Student: How does a binder grip a site where greasy side chains lie among positively charged lysines? My target is the ribonuclease P protein component from Alphaproteobacteria: MKIIISLKKQHEFLRVKQQGKKLVTKSFIIQACPPLTEDVAVPRFGFIVTKKNGNAVCRNRIKRRFRALIQGYIKKDPHLPPLDYVIISRAGCIEEPFQDLAKMLEWAFKEYKTLFEKKLLKDDKDR

The starting minibinder has 91 residues: NLVKELEEVLNELKRLFEIVKNEGEKAEKEVAKRLEKSYKRAQEIGSHPESKPIYKEMAEFLADFGDYAKNENFKSLVFDAIVFAEIMLRD

Backbone model:
């Protein structure tokens, strides 16, 4: 069982929000960019679930659903690009069926694989 | 000092909401530039331990503002500001 590595610090979330390639779905926004440090070549995930999605119990449930979906995807495809990903829930995310969230997330991850393979993601090396 | 500056940002956001309440959806386009300026000012101020309560209030206020707003571009701008405020509550 693979452990999901989390983004934790404010500046990590800000960097991805500012620089990350944004993909928009009905139920969530996802942004991703290459990590600042190249020492760790694994995907990392941050979650932003706003109060528009309900109380703390509801927001924690949304985070758990996303973690389960990510775990399931990585189990099927262990070559997810080693980017910093931030997933931002939209209104109605709690009500979205789990399998539909899975399809949206699968679409997003395939888009990032294409962008990563073609080296079309922003990189701070030149800055 | 920076706490007072952030309180002024929150107060401006409250004034913008009153304008939108009084004048409706068409005012949303007119106030969008002021909301962007307020958002950018908060970004410049940043986060300090003493500013966390203000960012918490800002996120709650903007959620209400966003629920009231009708124009999709304006709702998106408010949503971006909510996300920023939520990030500022982290360590």
């Amino acid at each position: 069982m693979k452990i999901i590595i989390s983004l934790k610090k404010q500046h990590e979330f800000l960097r991805v929000k500012q620089q990350g390639k944004k993909l928009v779905t009905k139920s969530f926004i996802i942004q991703a960019c290459p990590p600042l440090t190249e020492d760790v070549a694994v995907p990392r995930f941050g979650f932003i679930v706003t109060k528009k999605n309900g109380n703390a119990v509801c927001r924690n449930r949304i985070k758990r659903r996303f973690r389960a979906l990510i775990q399931g995807y990585i189990k099927k495809d262990p070559h997810l690009p080693p980017l910093d990903y931030v997933i931002i829930s939209r209104a109605g995310c709690i009500e979205e069926p789990f399998q539909d969230l899975a399809k949206m997330l699968e679409w997003a991850f395939k888009e990032y694989k294409t962008l990563f393979e073609k080296k079309l993601l922003k990189d701070d090396k030149d800055r | 000092n920076l706490v007072k500056e952030l309180e002024e940002v929150l107060n401006e956001l409250k004034r913008l909401f009153e304008i939108v309440k009084n004048e409706g959806e068409k005012a949303e386009k007119e106030v969008a530039k002021r909301l962007e300026k307020s958002y950018k000012r908060a970004q410049e101020i940043g986060s300090h331990p003493e500013s966390k309560p203000i960012y918490k209030e800002m996120a709650e206020f903007l959620a209400d503002f966003g629920d009231y707003a009708k124009n999709e571009n304006f709702k998106s701008l408010v949503f971006d500001a909510i996300v920023f405020a939520e990030i500022m509550l982290r360590d």

Tutor: It must cover the nonpolar surface while accommodating those charges. All structures and outcomes here are computed, without experimental support.

Student: The first step mutates binder arginine 90 to isoleucine. This loop arginine touches target Gln10 and Phe13 and hydrogen-bonds to Phe47's backbone. What should I anticipate?

Tutor: A predicted improvement, which becomes the working design. Ile90 rests against target Gln10 and Phe13, and binder Asp80 gains a salt bridge to target Lys22. Snug packing may outweigh the lost hydrogen bonding.

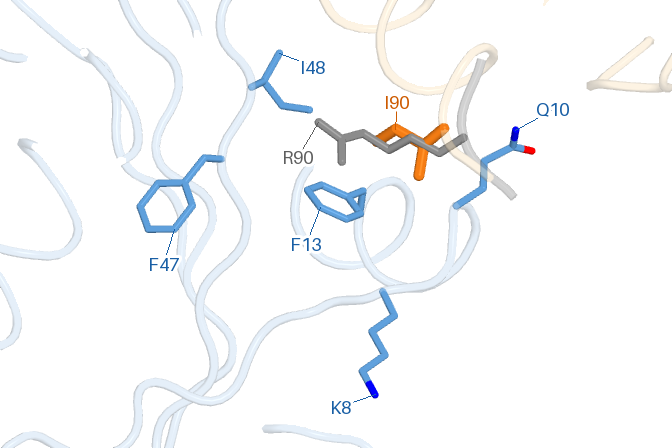
Arginine 90 to isoleucine, old side chain gray and new orange, with target residues including Gln10, Phe13 and Phe47 in blue. Throughout, dashed lines are the polar contacts of just the one model drawn; the text goes by what most predictions agree on, which may be fewer bonds.

Student: How do lysine 52 to serine, valine 83 to phenylalanine and methionine 88 to serine together rank? On the target, the lysine grazes Gln10, the valine meets Lys17 and Ile88, and the methionine Gln10 and Leu14.

Tutor: The working design is predicted to bind far more strongly. The variant has no reliable placement; crowding or lost packing could contribute.

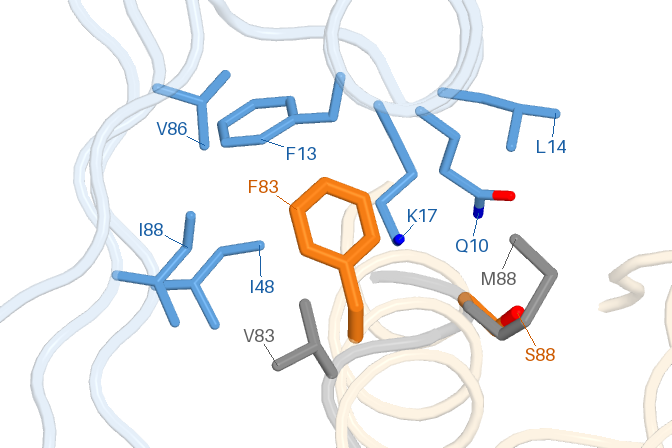
Valine 83 to phenylalanine and methionine 88 to serine, near target Gln10, Leu14, Lys17 and Ile88.

Student: Is leucine 89 to phenylalanine, in helix 4, an improvement? The leucine only brushes target Gln10.

Tutor: No, a large predicted setback, with no dependable binding mode. Perhaps the ring fits poorly.

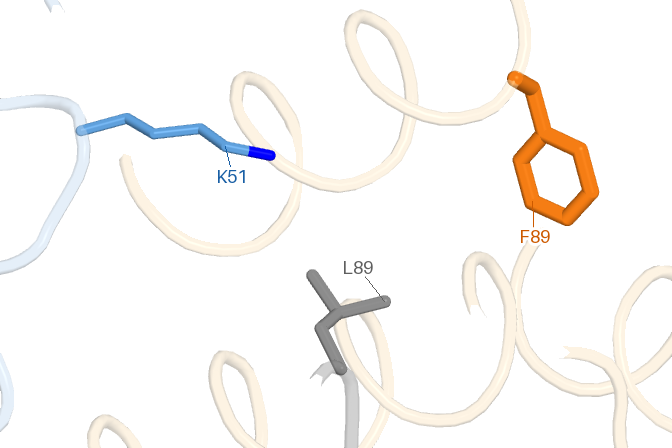
Leucine 89 to phenylalanine, overlaid on the earlier pose near target Lys51.

Student: Does combining glutamate 86 to lysine, leucine 89 to methionine and aspartate 91 to asparagine lose affinity? The glutamate touches target Thr50, the leucine skims Gln10, and the aspartate lacks a steady partner.

Tutor: Yes, predicted affinity falls sharply, and placement is uncertain. Added positive charge may suit this lysine-rich site badly, though no mutation is isolated.

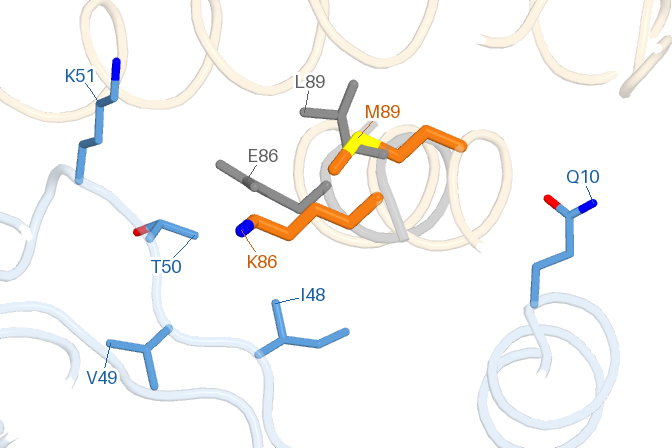
Glutamate 86 to lysine and leucine 89 to methionine, near target Gln10, Thr50 and Lys51.

Student: What would you expect from serine 47 to asparagine? This loop serine hydrogen-bonds to target Gln10.

Tutor: A steep computed decline, without a convincing pose. That bond may need serine's short reach.

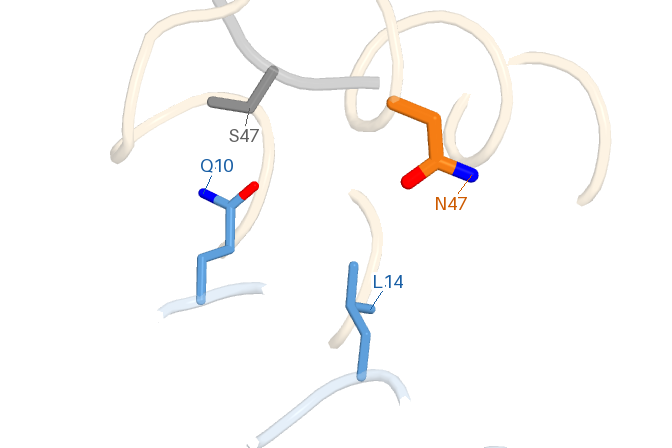
Serine 47 to asparagine, overlaid on the earlier pose near target Gln10 and Leu14.

Student: Which binds better, isoleucine 87 to leucine or the working design? From helix 4, the isoleucine contacts target Gln10, Phe13, Leu14, Lys17 and Ile48.

Tutor: The working design, by a wide predicted margin. The variant cannot be placed reliably. These side chains are isomers, so shape probably matters.

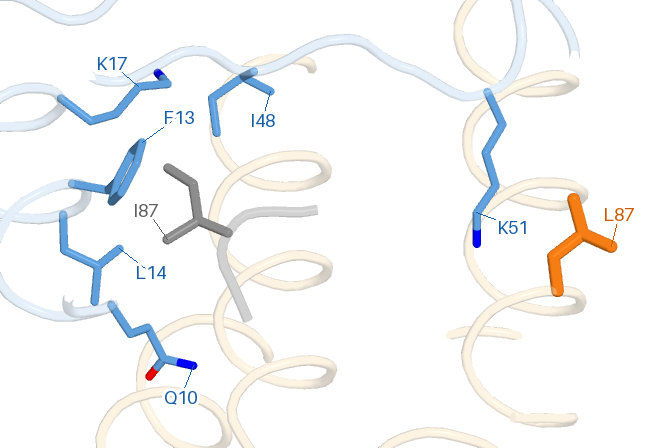
Isoleucine 87 to leucine, overlaid on the earlier pose near target Phe13, Leu14, Lys17 and Ile48.

Student: Is isoleucine 90 to leucine, against target Gln10 and Phe13, an improvement?

Tutor: No, it is modelled as far worse. Leu90 still reaches both, but binder Asp80 loses target Lys22, and binder Ile87 and Met88 each lose an interaction with target Gln10. Different branching may shift the adjoining helix.

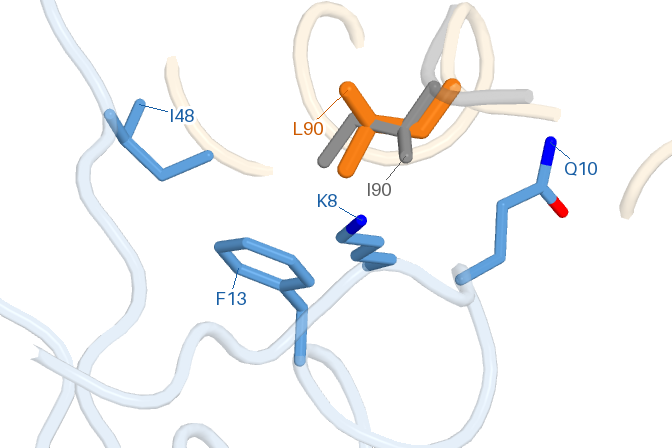
Isoleucine 90 to leucine, near target Gln10 and Phe13.

Student: Does lysine 52 to asparagine cost affinity? This helix 3 lysine hardly reaches target Gln10.

Tutor: Yes, the expected loss is large, with no trustworthy pose. So faint a contact doesn't explain it.

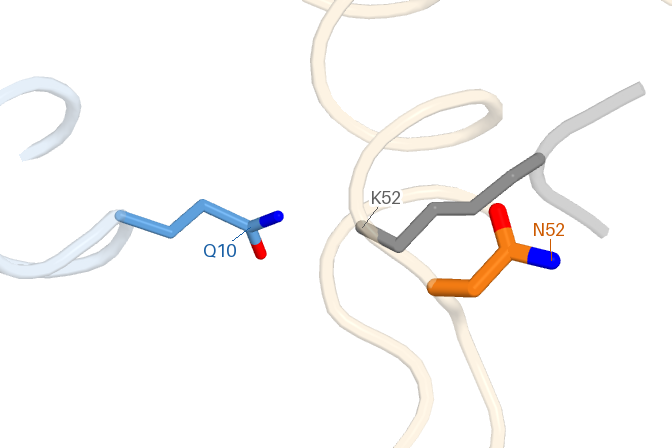
Lysine 52 to asparagine, overlaid on the earlier pose near target Gln10.

Student: What about glutamine 43 to tyrosine, aspartate 80 to threonine and glutamate 86 to threonine? The originals respectively graze target Gln18, pair with Lys17 and Lys22, and touch Thr50.

Tutor: A large predicted decline, with the pose unresolved. Removing two acids beside a positive surface is one plausible cause.

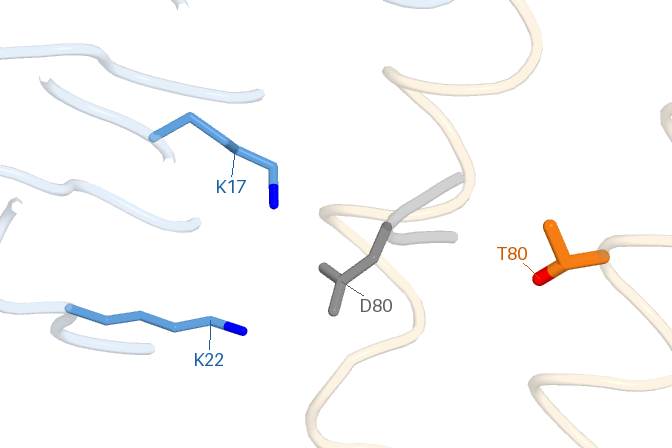
Aspartate 80 to threonine, overlaid on the earlier pose near target Lys17 and Lys22.

Student: Rank isoleucine 90 to aspartate, again at the contact with target Gln10 and Phe13.

Tutor: The working design is computed to be far stronger. No clear pose emerges; burying a charge against that ring is probably costly.

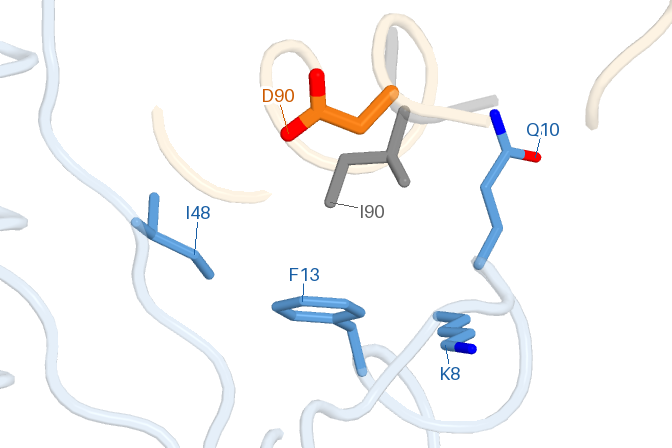
Isoleucine 90 to aspartate, near target Lys8, Gln10 and Phe13.

Student: Does asparagine 71 to leucine improve things? This loop residue has no lasting target contact.

Tutor: No, predicted binding is much worse and placement doubtful. The contacts offer no explanation.

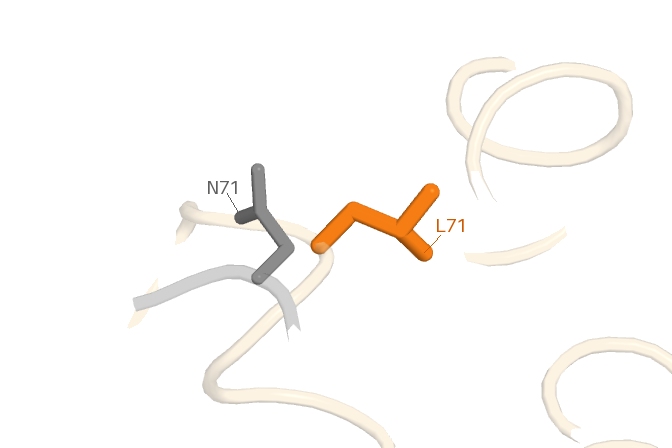
Asparagine 71 to leucine, overlaid on the earlier pose with no target residue nearby.

Student: Does asparagine 73 to lysine lose affinity? This helix 4 residue also lacks steady target contact.

Tutor: No, it gains greatly in predicted affinity and joins the working design. Lys73 has no steady partner either, and binder Asp80 loses its bridge to target Lys22. The contacts don't account for the gain.

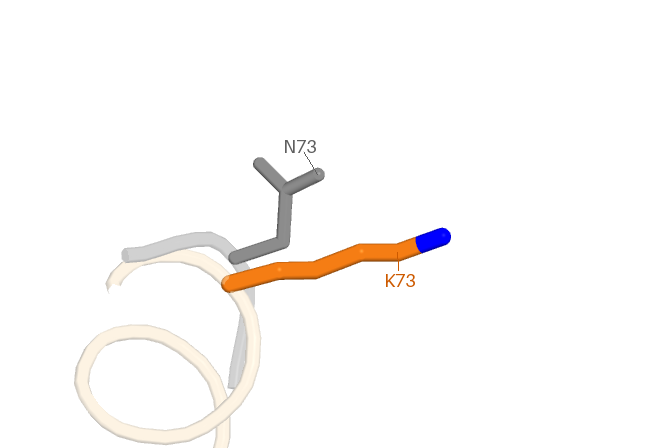
Asparagine 73 to lysine, with no target residue nearby.

Student: What follows from alanine 63 to glutamate, serine 76 to phenylalanine and valine 78 to isoleucine? Only the alanine, in helix 3, consistently touches the target, at Lys52.

Tutor: A predicted improvement, and all three carry forward. Glu63 keeps that contact and hydrogen-bonds to target Thr50, Phe76 covers target Ile29, and Ile78 makes no steady contact. Either new interaction could help, but this step cannot separate them.

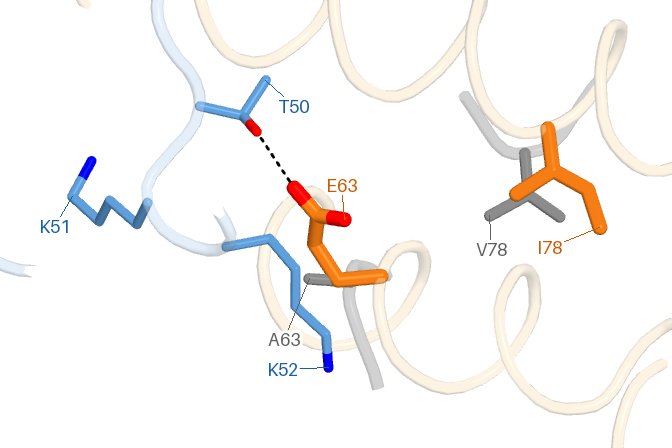
Alanine 63 to glutamate and valine 78 to isoleucine, with target Thr50, Lys51 and Lys52.

Student: How do glutamate 63 to aspartate, aspartate 67 to glutamate and phenylalanine 79 to alanine rank? On the target, the originals respectively engage Thr50 and Lys52, salt-bridge Lys52, and cover Ile29 and Ile88.

Tutor: Far below the working design in predicted binding. Asp63 only grazes target Lys52, Glu67 touches it without a salt bridge, and Ala79 and Phe76 lose their hold. Shortening one acid and removing a ring may both hurt.

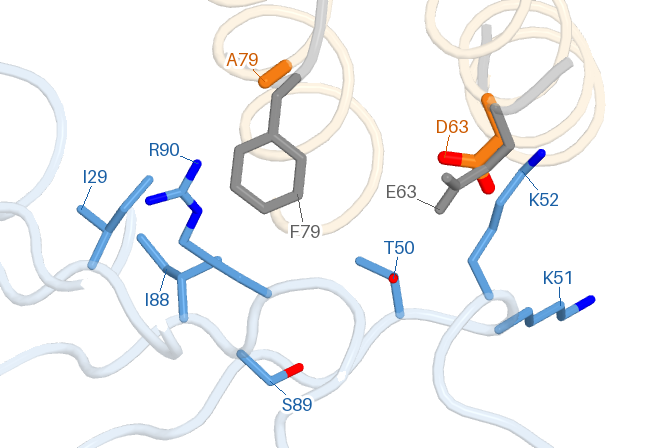
Glutamate 63 to aspartate and phenylalanine 79 to alanine, with target Ile29, Thr50, Lys52 and Ile88.

Student: Is aspartate 67 to histidine an improvement? The aspartate pairs with target Lys52.

Tutor: No, it is predicted to be on par, so the working design stays. His67 has no steady contact, suggesting that bridge is dispensable.

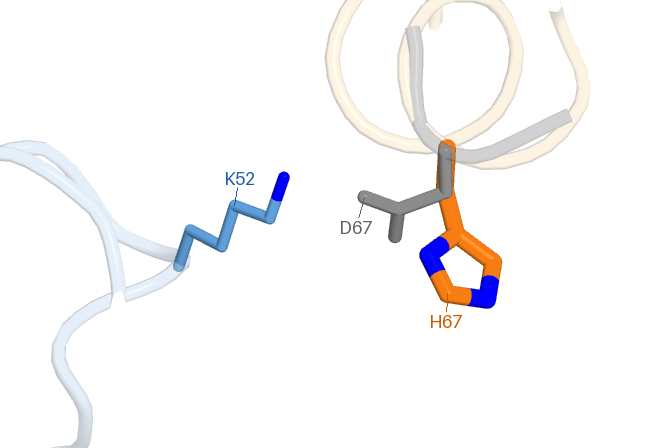
Aspartate 67 to histidine, near target Lys52.

Student: Is affinity lost with glutamate 63 to histidine, phenylalanine 76 to leucine and phenylalanine 79 to tryptophan? The glutamate meets target Thr50 and Lys52, both rings touch Ile29, and the second also Ile88.

Tutor: Yes, the modelled loss is large. His63 keeps both neighbours without the hydrogen bond, Leu76 disengages, and Trp79 additionally reaches target Ser89 and Arg90. Binder Lys56 also nears target Lys51. Lost interactions and repulsion may outweigh the broader packing.

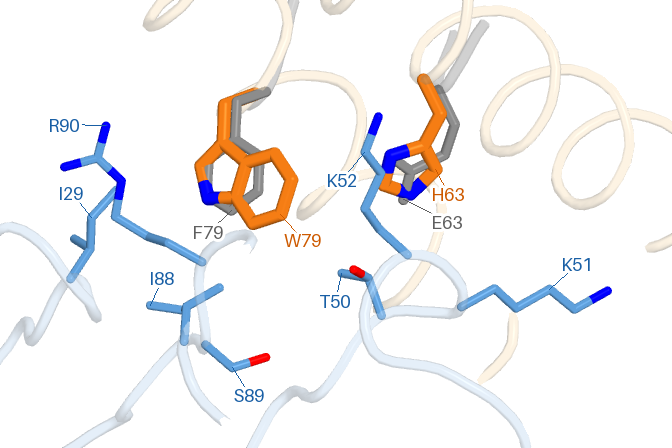
Phenylalanine 79 to tryptophan and glutamate 63 to histidine, with target Ile29, Thr50, Lys52 and Ile88.

Student: What would aspartate 64 to tryptophan, glutamate 86 to leucine and aspartate 91 to glutamine do? Binder Asp64 lacks steady contact, Glu86 now salt-bridges target Lys51, and Asp91 brushes target Lys9 and Gln10.

Tutor: Predicted binding drops steeply, leaving no credible pose. Losing three acids may spoil the charge match.

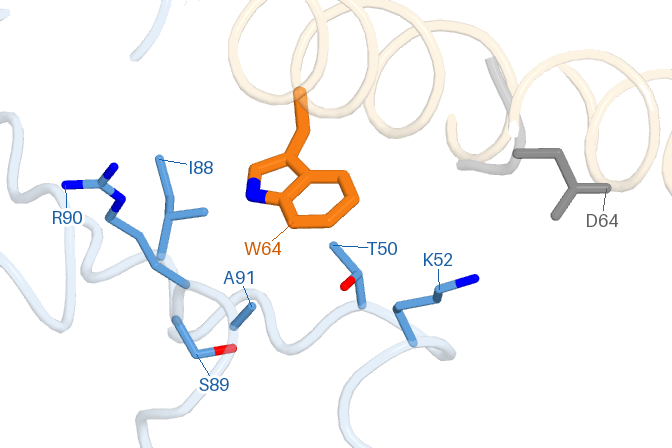
Aspartate 64 to tryptophan, overlaid on the earlier pose near target Thr50, Lys52 and Arg90.

Student: Which design is best overall?

Tutor: The one carrying Glu63, Lys73, Phe76, Ile78 and Ile90, with a confidently modelled interface and far better predicted binding than the start: NLVKELEEVLNELKRLFEIVKNEGEKAEKEVAKRLEKSYKRAQEIGSHPESKPIYKEMAEFLEDFGDYAKNEKFKFLIFDAIVFAEIMLID

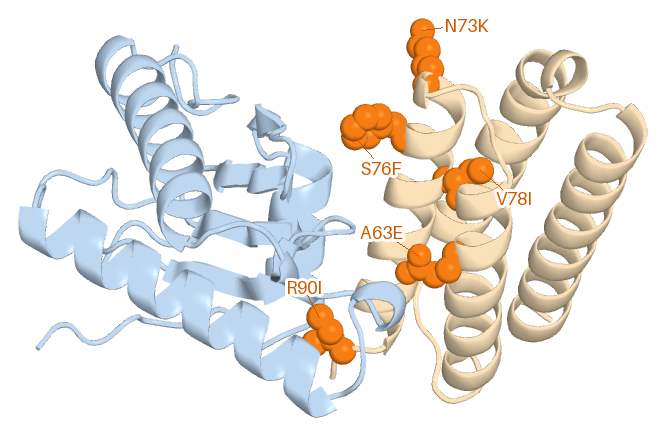
The final complex, target pale blue and binder pale orange, with side chains changed from the start as orange spheres.

Student: What does this target want from a binder?

Tutor: The predictions favor a closely fitted nonpolar face along helix 4 and its tail. Binder Phe76, Phe79 and Val83 cover the target's strands at Ile29 and Ile88. Binder Phe84, Ile87, Met88 and Ile90 meet the target helix bearing Gln10, Phe13 and Leu14, with isoleucine preferred over leucine at 87 and 90.

Around that face they favor polar partners: small Ser47 for target Gln10, Glu63 for target Thr50, Asp80 for target Lys17 and Lys22, and Glu86 for target Lys51. Binder Asp67 looks replaceable, while binder Lys52, Asn71, Lys73 and Leu89 are favored for reasons the contacts leave open. The predictions argue against charge at 90 and, less certainly because those mutations came in groups, against stripping several acids or resizing the central nonpolar side chains.